# Mutating a nanobody against a DUF4864 domain-containing protein

The target is a DUF4864 domain-containing protein from Cyanophyceae.

Target sequence: MLISDSDRATIRSVVEQQLQAFQKDDAAGAFAFASPGIQQQFRTAENFMHMVKIAYEAVYRPRSVLFENLATVEGIPAQPVLLLDSEGIPIRAIYLMEKQFDNSWRINGCYLVSLTA

Starting nanobody, numbered sequentially along the chain: QVQLQESGGGLVQAGGSLRLSCTTSGFNFEDSSMSWFRQAPGEEREFVGAISKGDRSTDYADSVKGRFTISRDNAKNTFYLQMNSLKTEDTAVYYCAKLDPEYLPGLKPGEIYWGQGTQVTVSS

In silico complex, binder last:
């Protein structure tokens, strides 16, 4: 898959904006960056925000955020982000990105990888 | 494989109580965030409440705060919803959900694991 420098910048901006929306408790704003498939799964921004607050606490309220180089997971563009959770424990969030027909990007998944035993 | 099975639904009068159970297998229950959702006929599936891994925090929909309580028993791999002061608008199919998507190569991203649901009917 070919990822342009413009695509890399757009992908980073999407993830940054969603993280900012969580900081403001802007459920509609955060949900807008989710892919159509994620939106269909959760149905409402309110459902989505509840999931993030409980299951993705390090994404909801990170103590620090460090973007890593864009990668590919099985052909899917993936944006790794190194986070510290509320207890200062490092965790890597891997955002699976989906390009839309209008060339915009949305988040089609996020999984957390523990960096400590 | 991940399995979630709800039980404890039924018919109850308004003002009454029910306790739903979700028996789980196929994953590390203690290290998972768990949630209850509900769906009334013709409506979207609605968040009810959730508990984080390690029981560090809980979250509830405004419509159920103060009436519903989530808990779990790690020894039994069972997740509970205690429903008190039930109202007719609580009538729905209630679903247990595992919220932490397990990403493995080849799995669809963002998937939530759902139980089959249990019917709760609150009569006036």
């Amino acid at each position: 898959m070919l990822i342009s420098d413009s695509d890399r910048a757009t992908i980073r901006s999407v993830v940054e904006q969603q993280l900012q929306a969580f900081q403001k408790d802007d459920a509609a704003g955060a949900f807008a960056f989710a892919s159509p498939g994620i939106q269909q799964q959760f149905r409402t921004a309110e459902n989505f925000m509840h999931m993030v607050k409980i299951a993705y606490e390090a994404v909801y309220r990170p103590r620090s955020v460090l973007f890593e180089n864009l990668a590919t997971v099985e052909g899917i563009p993936a944006q790794p982000v190194l986070l510290l959770d509320s207890e200062g424990i490092p965790i890597r969030a891997i955002y699976l990105m989906e390009k839309q027909f209008d060339n915009s990007w949305r988040i089609n998944g996020c999984y957390l990888v523990s960096l400590t035993a | 494989q991940v399995q979630l099975q709800e039980s404890g639904g039924g018919l109850v009068q308004a003002g009454g109580s029910l306790r739903l159970s979700c028996t789980t297998s196929g994953f590390n229950f203690e290290d998972s965030s768990m949630s209850w959702f509900r769906q009334a006929p013709g409506e979207e599936r609605e968040f009810v409440g959730a508990i984080s891994k390690g029981d560090r925090s809980t979250d509830y929909a405004d419509s159920v705060k103060g009436r519903f309580t989530i808990s779990r028993d790690n020894a039994k791999n069972t997740f509970y919803l205690q429903m008190n002061s039930l109202k007719t608008e609580d009538t729905a199919v209630y679903y247990c959900a595992k919220l932490d998507p397990e990403y493995l190569p080849g799995l669809k991203p963002g998937e939530i694991y759902w139980g089959q649901g249990t019917q709760v009917t609150v009569s006036s």

All structures and binding effects described here are computed predictions, and none has been measured.

## Trial 1: P105K and I112N

Together, P105K and I112N are expected to reduce affinity, so the starting nanobody remains the parent sequence. Both sit in the binding loop CDR3, where P105 makes no steady target contact and I112 rests against target Q41 and F42. The variant cannot be placed reliably on the target. Losing a hydrophobic side chain beside an aromatic ring is a plausible cause, though either mutation could be responsible.

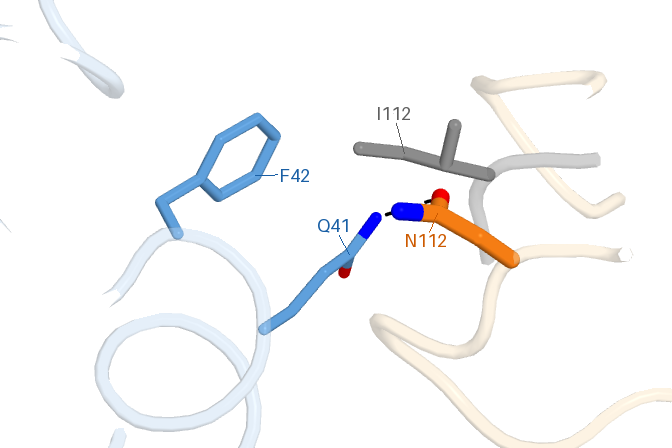
I112N beside target Q41 and F42, with the old side chain in gray, the new one in orange and target residues in blue. Here and below, any dashes link polar atoms that lie close in one sampled model; the text counts only contacts that most of the models share.

## Trial 2: G106R and I112S

The CDR3 pair G106R and I112S underperforms the parent sequence in silico. Binder G106 only grazes target E74, and the variant's placement is too uncertain to say whether arginine pairs with that acid. Serine, meanwhile, offers target Q41 and F42 much less nonpolar surface than isoleucine does.

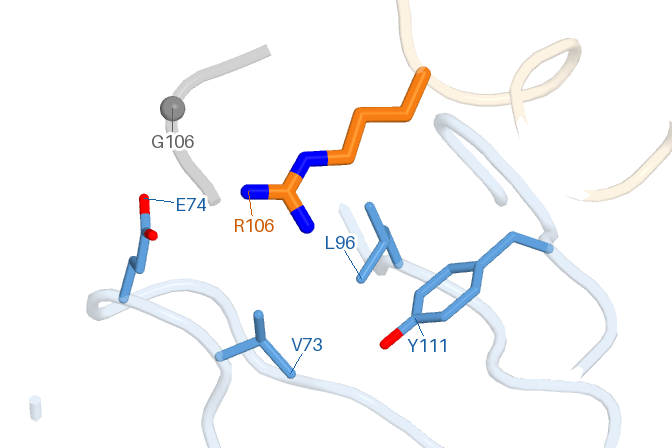
G106R overlaid on the parent's pose, with target V73, E74, L96 and Y111.

## Trial 3: R56Y

R56Y, in CDR2, is expected to reduce affinity. The parent's arginine forms a salt bridge with E87 in a target loop, which a neutral tyrosine cannot reproduce. No dependable bound structure emerges, but the result suggests that this charge pair matters.

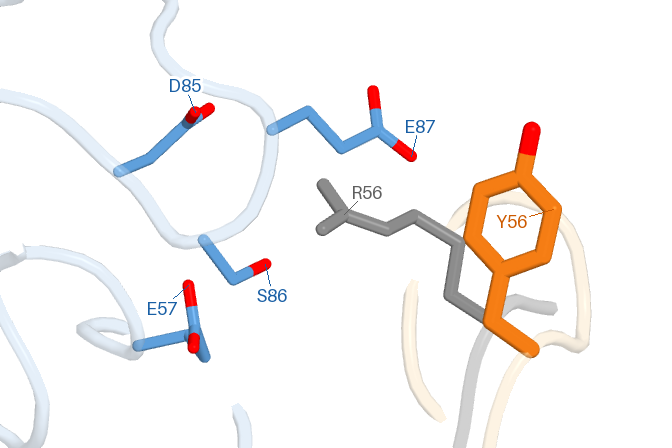
R56Y near target E57, D85, S86 and E87.

## Trial 4: I112Q

On its own, I112Q underperforms in silico and leaves the binding geometry unresolved. Asparagine, serine and glutamine have now all appeared here in losing variants, and this trial isolates the position. The likely lesson is that the helical patch at target Q41 and F42 prefers a hydrophobic partner.

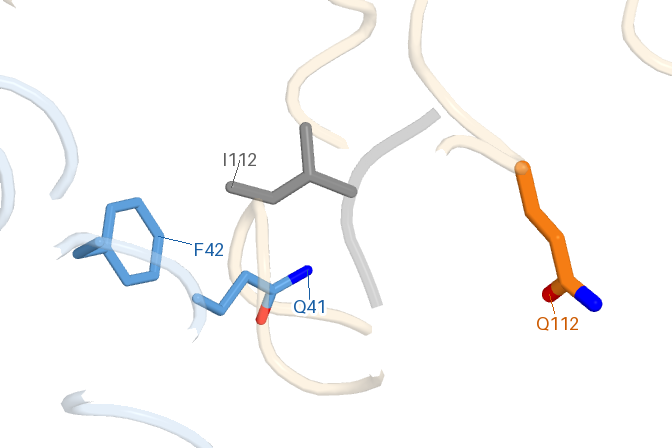
I112Q superimposed on the parent's pose, beside target Q41 and F42.

## Trial 5: D59Y

Affinity is expected to fall with D59Y. In the parent sequence, this CDR2 aspartate hydrogen-bonds to target H50 and lies against both H50 and I54. The model cannot settle on a placement for the variant, but a bulky tyrosine probably fits poorly where a short carboxylate meets the histidine.

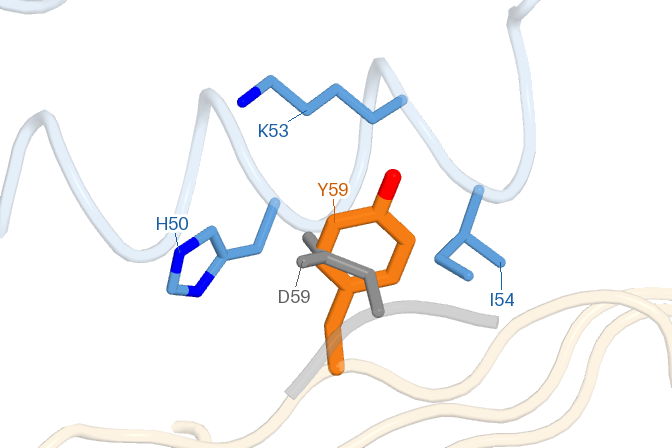
D59Y with target H50, K53 and I54.

## Trial 6: S52G and D59R

Combining S52G with D59R gives a variant that underperforms in silico, with no trustworthy binding mode. Binder S52, also in CDR2, only brushes target I54, and glycine may loosen the loop. Arginine, like tyrosine, replaces the compact hydrogen-bond acceptor facing target H50, which could explain both results at position 59.

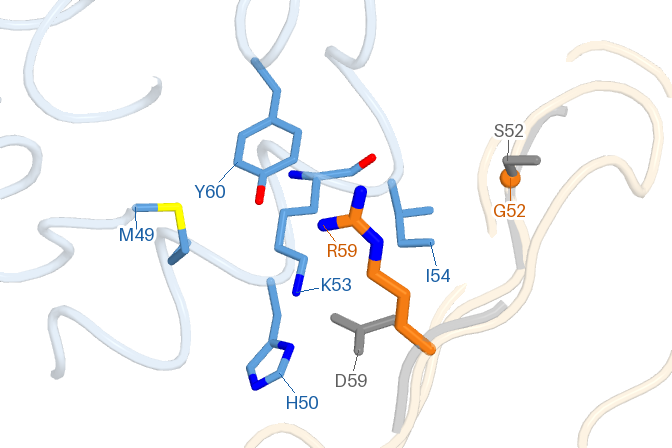
D59R and S52G laid over the parent's pose, with target M49, H50, K53, I54 and Y60.

## Trial 7: P101T

P101T is expected to enhance affinity greatly, and the variant becomes the parent sequence. Proline at this CDR3 position contacts only target Y56. Threonine keeps that contact, adds target A55 and L112, and forms a backbone-to-backbone hydrogen bond with L112, which lies in a strand.

Proline has no backbone NH and restricts the chain's shape, so replacing it plausibly frees the loop to pair with that strand. Elsewhere, binder L99 gains target F42, binder Y103 hydrogen-bonds to target E74, and binder F47 shifts its packing from target N47 to M51.

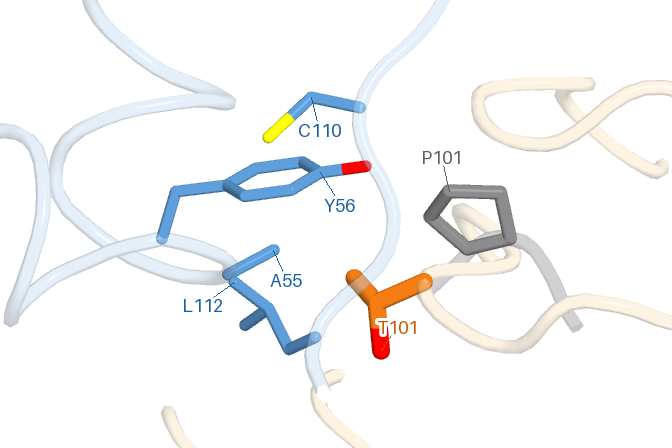
P101T among target A55, Y56, C110 and L112.

## Trial 8: L99Y and T101I

With L99Y and T101I, the nanobody underperforms its new parent by a wide margin in silico. Binder L99 nestles among target F42, M51, A55 and Y56, whereas tyrosine retains only F42 and M51. Isoleucine at 101 preserves the backbone bond to target L112 and the contact with Y56, but stops packing against A55 and L112.

Binder S35, F37 and F47 also lose target M51. The larger side chains may be wedging the surfaces apart, though their effects cannot be separated.

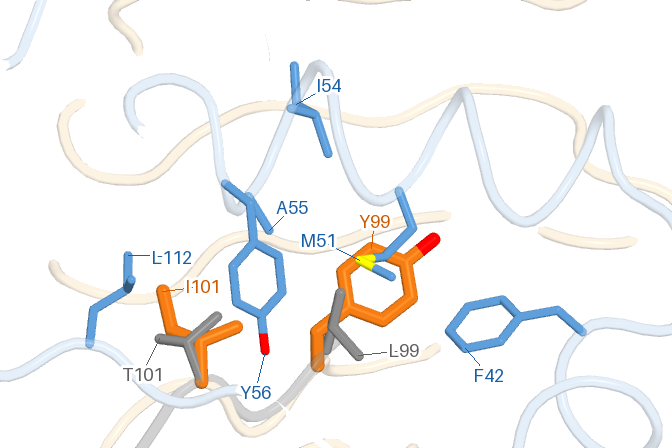
T101I and L99Y with target F42, M51, I54, A55, Y56 and L112.

## Trial 9: Y103R and E111Q

Y103R with E111Q outperforms in silico, and both CDR3 mutations enter the parent sequence. Binder Y103 lies against target V73 and Y111 and hydrogen-bonds to E74. Arginine gives up V73, keeps Y111 and forms a salt bridge with E74.

Binder residue 111 stays peripheral, skimming target Q41 before the change and both I38 and Q41 after it. The gain could come from the salt bridge, the removal of a negative charge, or both.

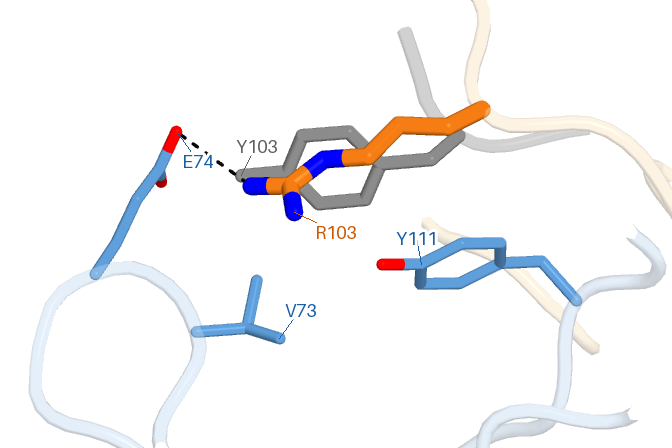
Y103R beside target V73, E74 and Y111.

## Trial 10: L99R and Q111M

L99R and Q111M are expected to reduce affinity sharply. No reliable complex is predicted, so any explanation rests on the parent's contacts. Binder Q111 hardly engages the target, while L99 sits in the largely nonpolar cluster of target F42, M51, A55 and Y56. Burying a charge there is the likelier problem.

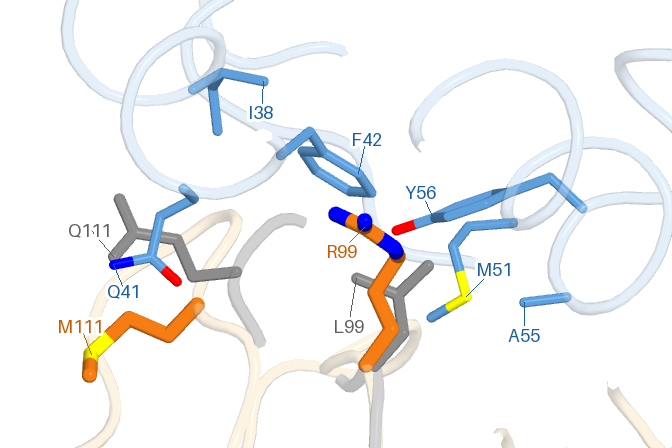
L99R and Q111M mapped onto the parent's pose, with target I38, Q41, F42, M51, A55 and Y56.

## Trial 11: L99V and P109V

The variant carrying L99V and P109V underperforms in silico. The shorter valine at 99 holds target F42 and M51 but no longer reaches A55 or Y56. Farther along CDR3, V109 keeps proline's contacts with target L96 and Y111 and adds G109, while binder L107 picks up target E74, I76 and L96. These additions may simply be worth less than a well-filled site at 99.

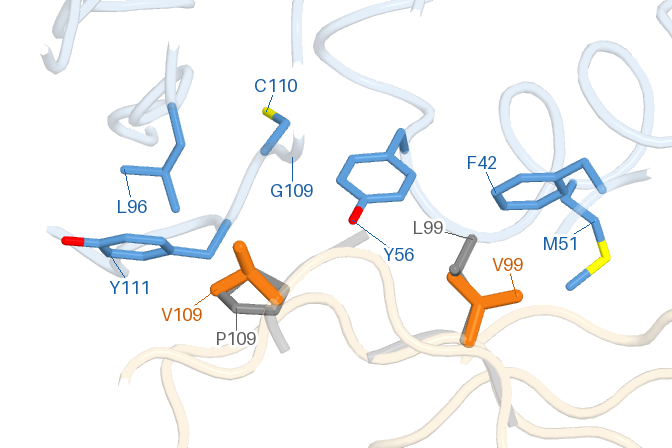
P109V and L99V with target F42, M51, Y56, L96, G109, C110 and Y111.

## Trial 12: I51T and T58K

Predicted affinity is essentially unchanged by I51T and T58K, and neither is kept. Both CDR2 positions make only glancing contact with target I54 before and after mutation, which may be why their chemistry matters little.

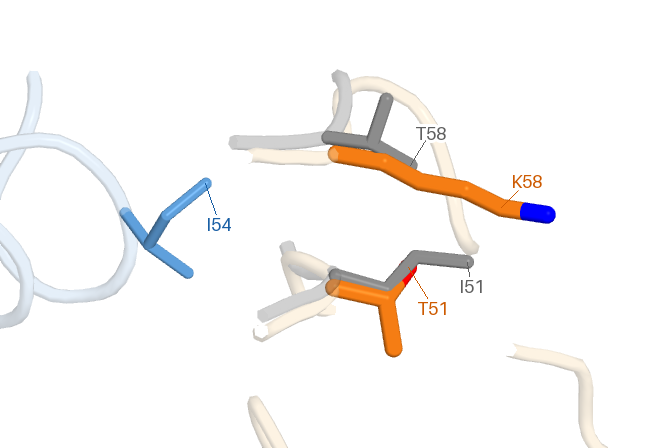
I51T and T58K near target I54.

## Trial 13: D100N and R103Y

D100N paired with R103Y is expected to enhance affinity, and both are carried forward. Binder D100 has only marginal contact with target Y56 and C110, while N100 makes a backbone hydrogen bond to Y56. A neutral amide may settle more easily than a carboxylate beside this nonpolar patch.

Restoring tyrosine at 103 trades the salt bridge with target E74 for a hydrogen bond and recovers target V73. Neither mutation is tested alone, so the ranking of tyrosine against arginine remains open.

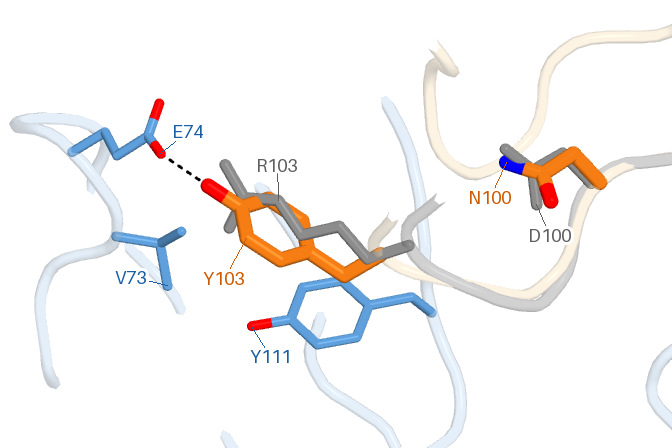
R103Y and D100N, with target V73, E74 and Y111.

## Trial 14: S52K

S52K underperforms heavily in silico. Where serine scarcely reaches target I54, lysine leans against it and adds a salt bridge to target E57. Binder E44 also gains target T44, and binder G110 gains a backbone hydrogen bond to target Y56.

However, binder S33 loses target A55, and binder F47 loses both its backbone hydrogen bond to target N47 and its contact with M51. Accommodating lysine seems to shift the nanobody away from more valuable interactions.

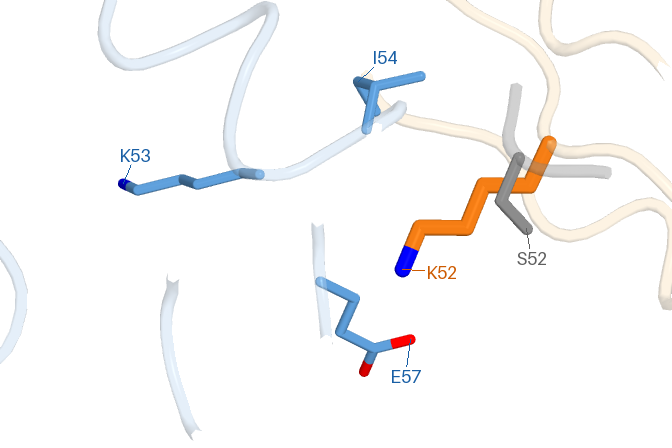
S52K beside target K53, I54 and E57.

## Trial 15: S57V and Y103F

S57V plus Y103F performs about level with the parent sequence in silico and is not adopted. Valine turns a faint CDR2 contact with target I54 into closer packing. Phenylalanine lacks the hydroxyl that bonds to target E74, but still lies against V73, E74 and Y111. Either both changes are minor or they offset each other.

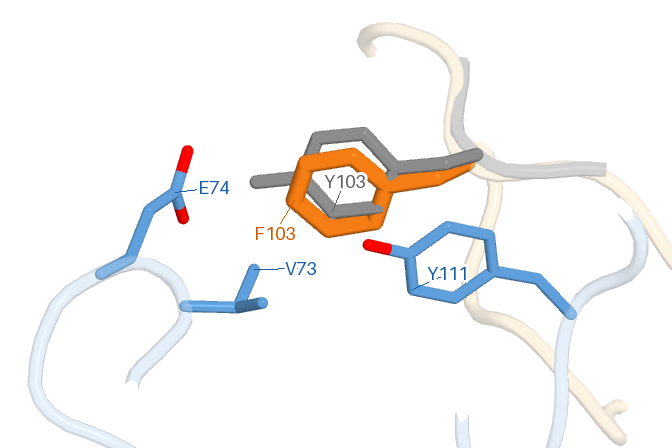
Y103F with target V73, E74 and Y111.

## The resulting design

The best design comes from trial 13. It differs from the start by D100N, P101T and E111Q, and far outperforms it in silico, with a confidently predicted interface.

Final sequence: QVQLQESGGGLVQAGGSLRLSCTTSGFNFEDSSMSWFRQAPGEEREFVGAISKGDRSTDYADSVKGRFTISRDNAKNTFYLQMNSLKTEDTAVYYCAKLNTEYLPGLKPGQIYWGQGTQVTVSS

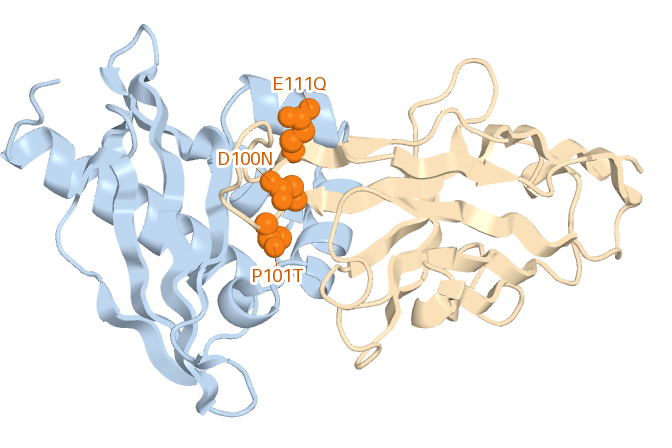
The final complex, with the target in pale blue, the binder in pale orange and side chains that differ from the start as orange spheres.

## What this target wants from a binder

The predictions favor a closely fitted CDR3, with leucine at 99 against target F42, M51, A55 and Y56, and a hydrophobic isoleucine at 112 against target Q41 and F42. Threonine at 101, whose backbone pairs with target L112, is the best-supported single gain. Binder position 103 appears to accept tyrosine, phenylalanine or arginine beside target E74 and Y111. Neutral amides at binder positions 100 and 111 accompany improvements, though only in combination with other mutations.

Outside CDR3, the favored design keeps R56 for target E87, a short acidic D59 for target H50, and a small serine at 52. Its framework aromatics F37 and F47 cover the target helix bearing N47 and M51.

The predictions argue against proline at 101, polar residues at 112, bulky replacements at 59, tyrosine at 56 and lysine at 52. Larger, smaller and charged substitutes for L99 all appear in losing pairs. New contacts elsewhere seem a poor trade when they cost the binder its hold on target M51 or A55.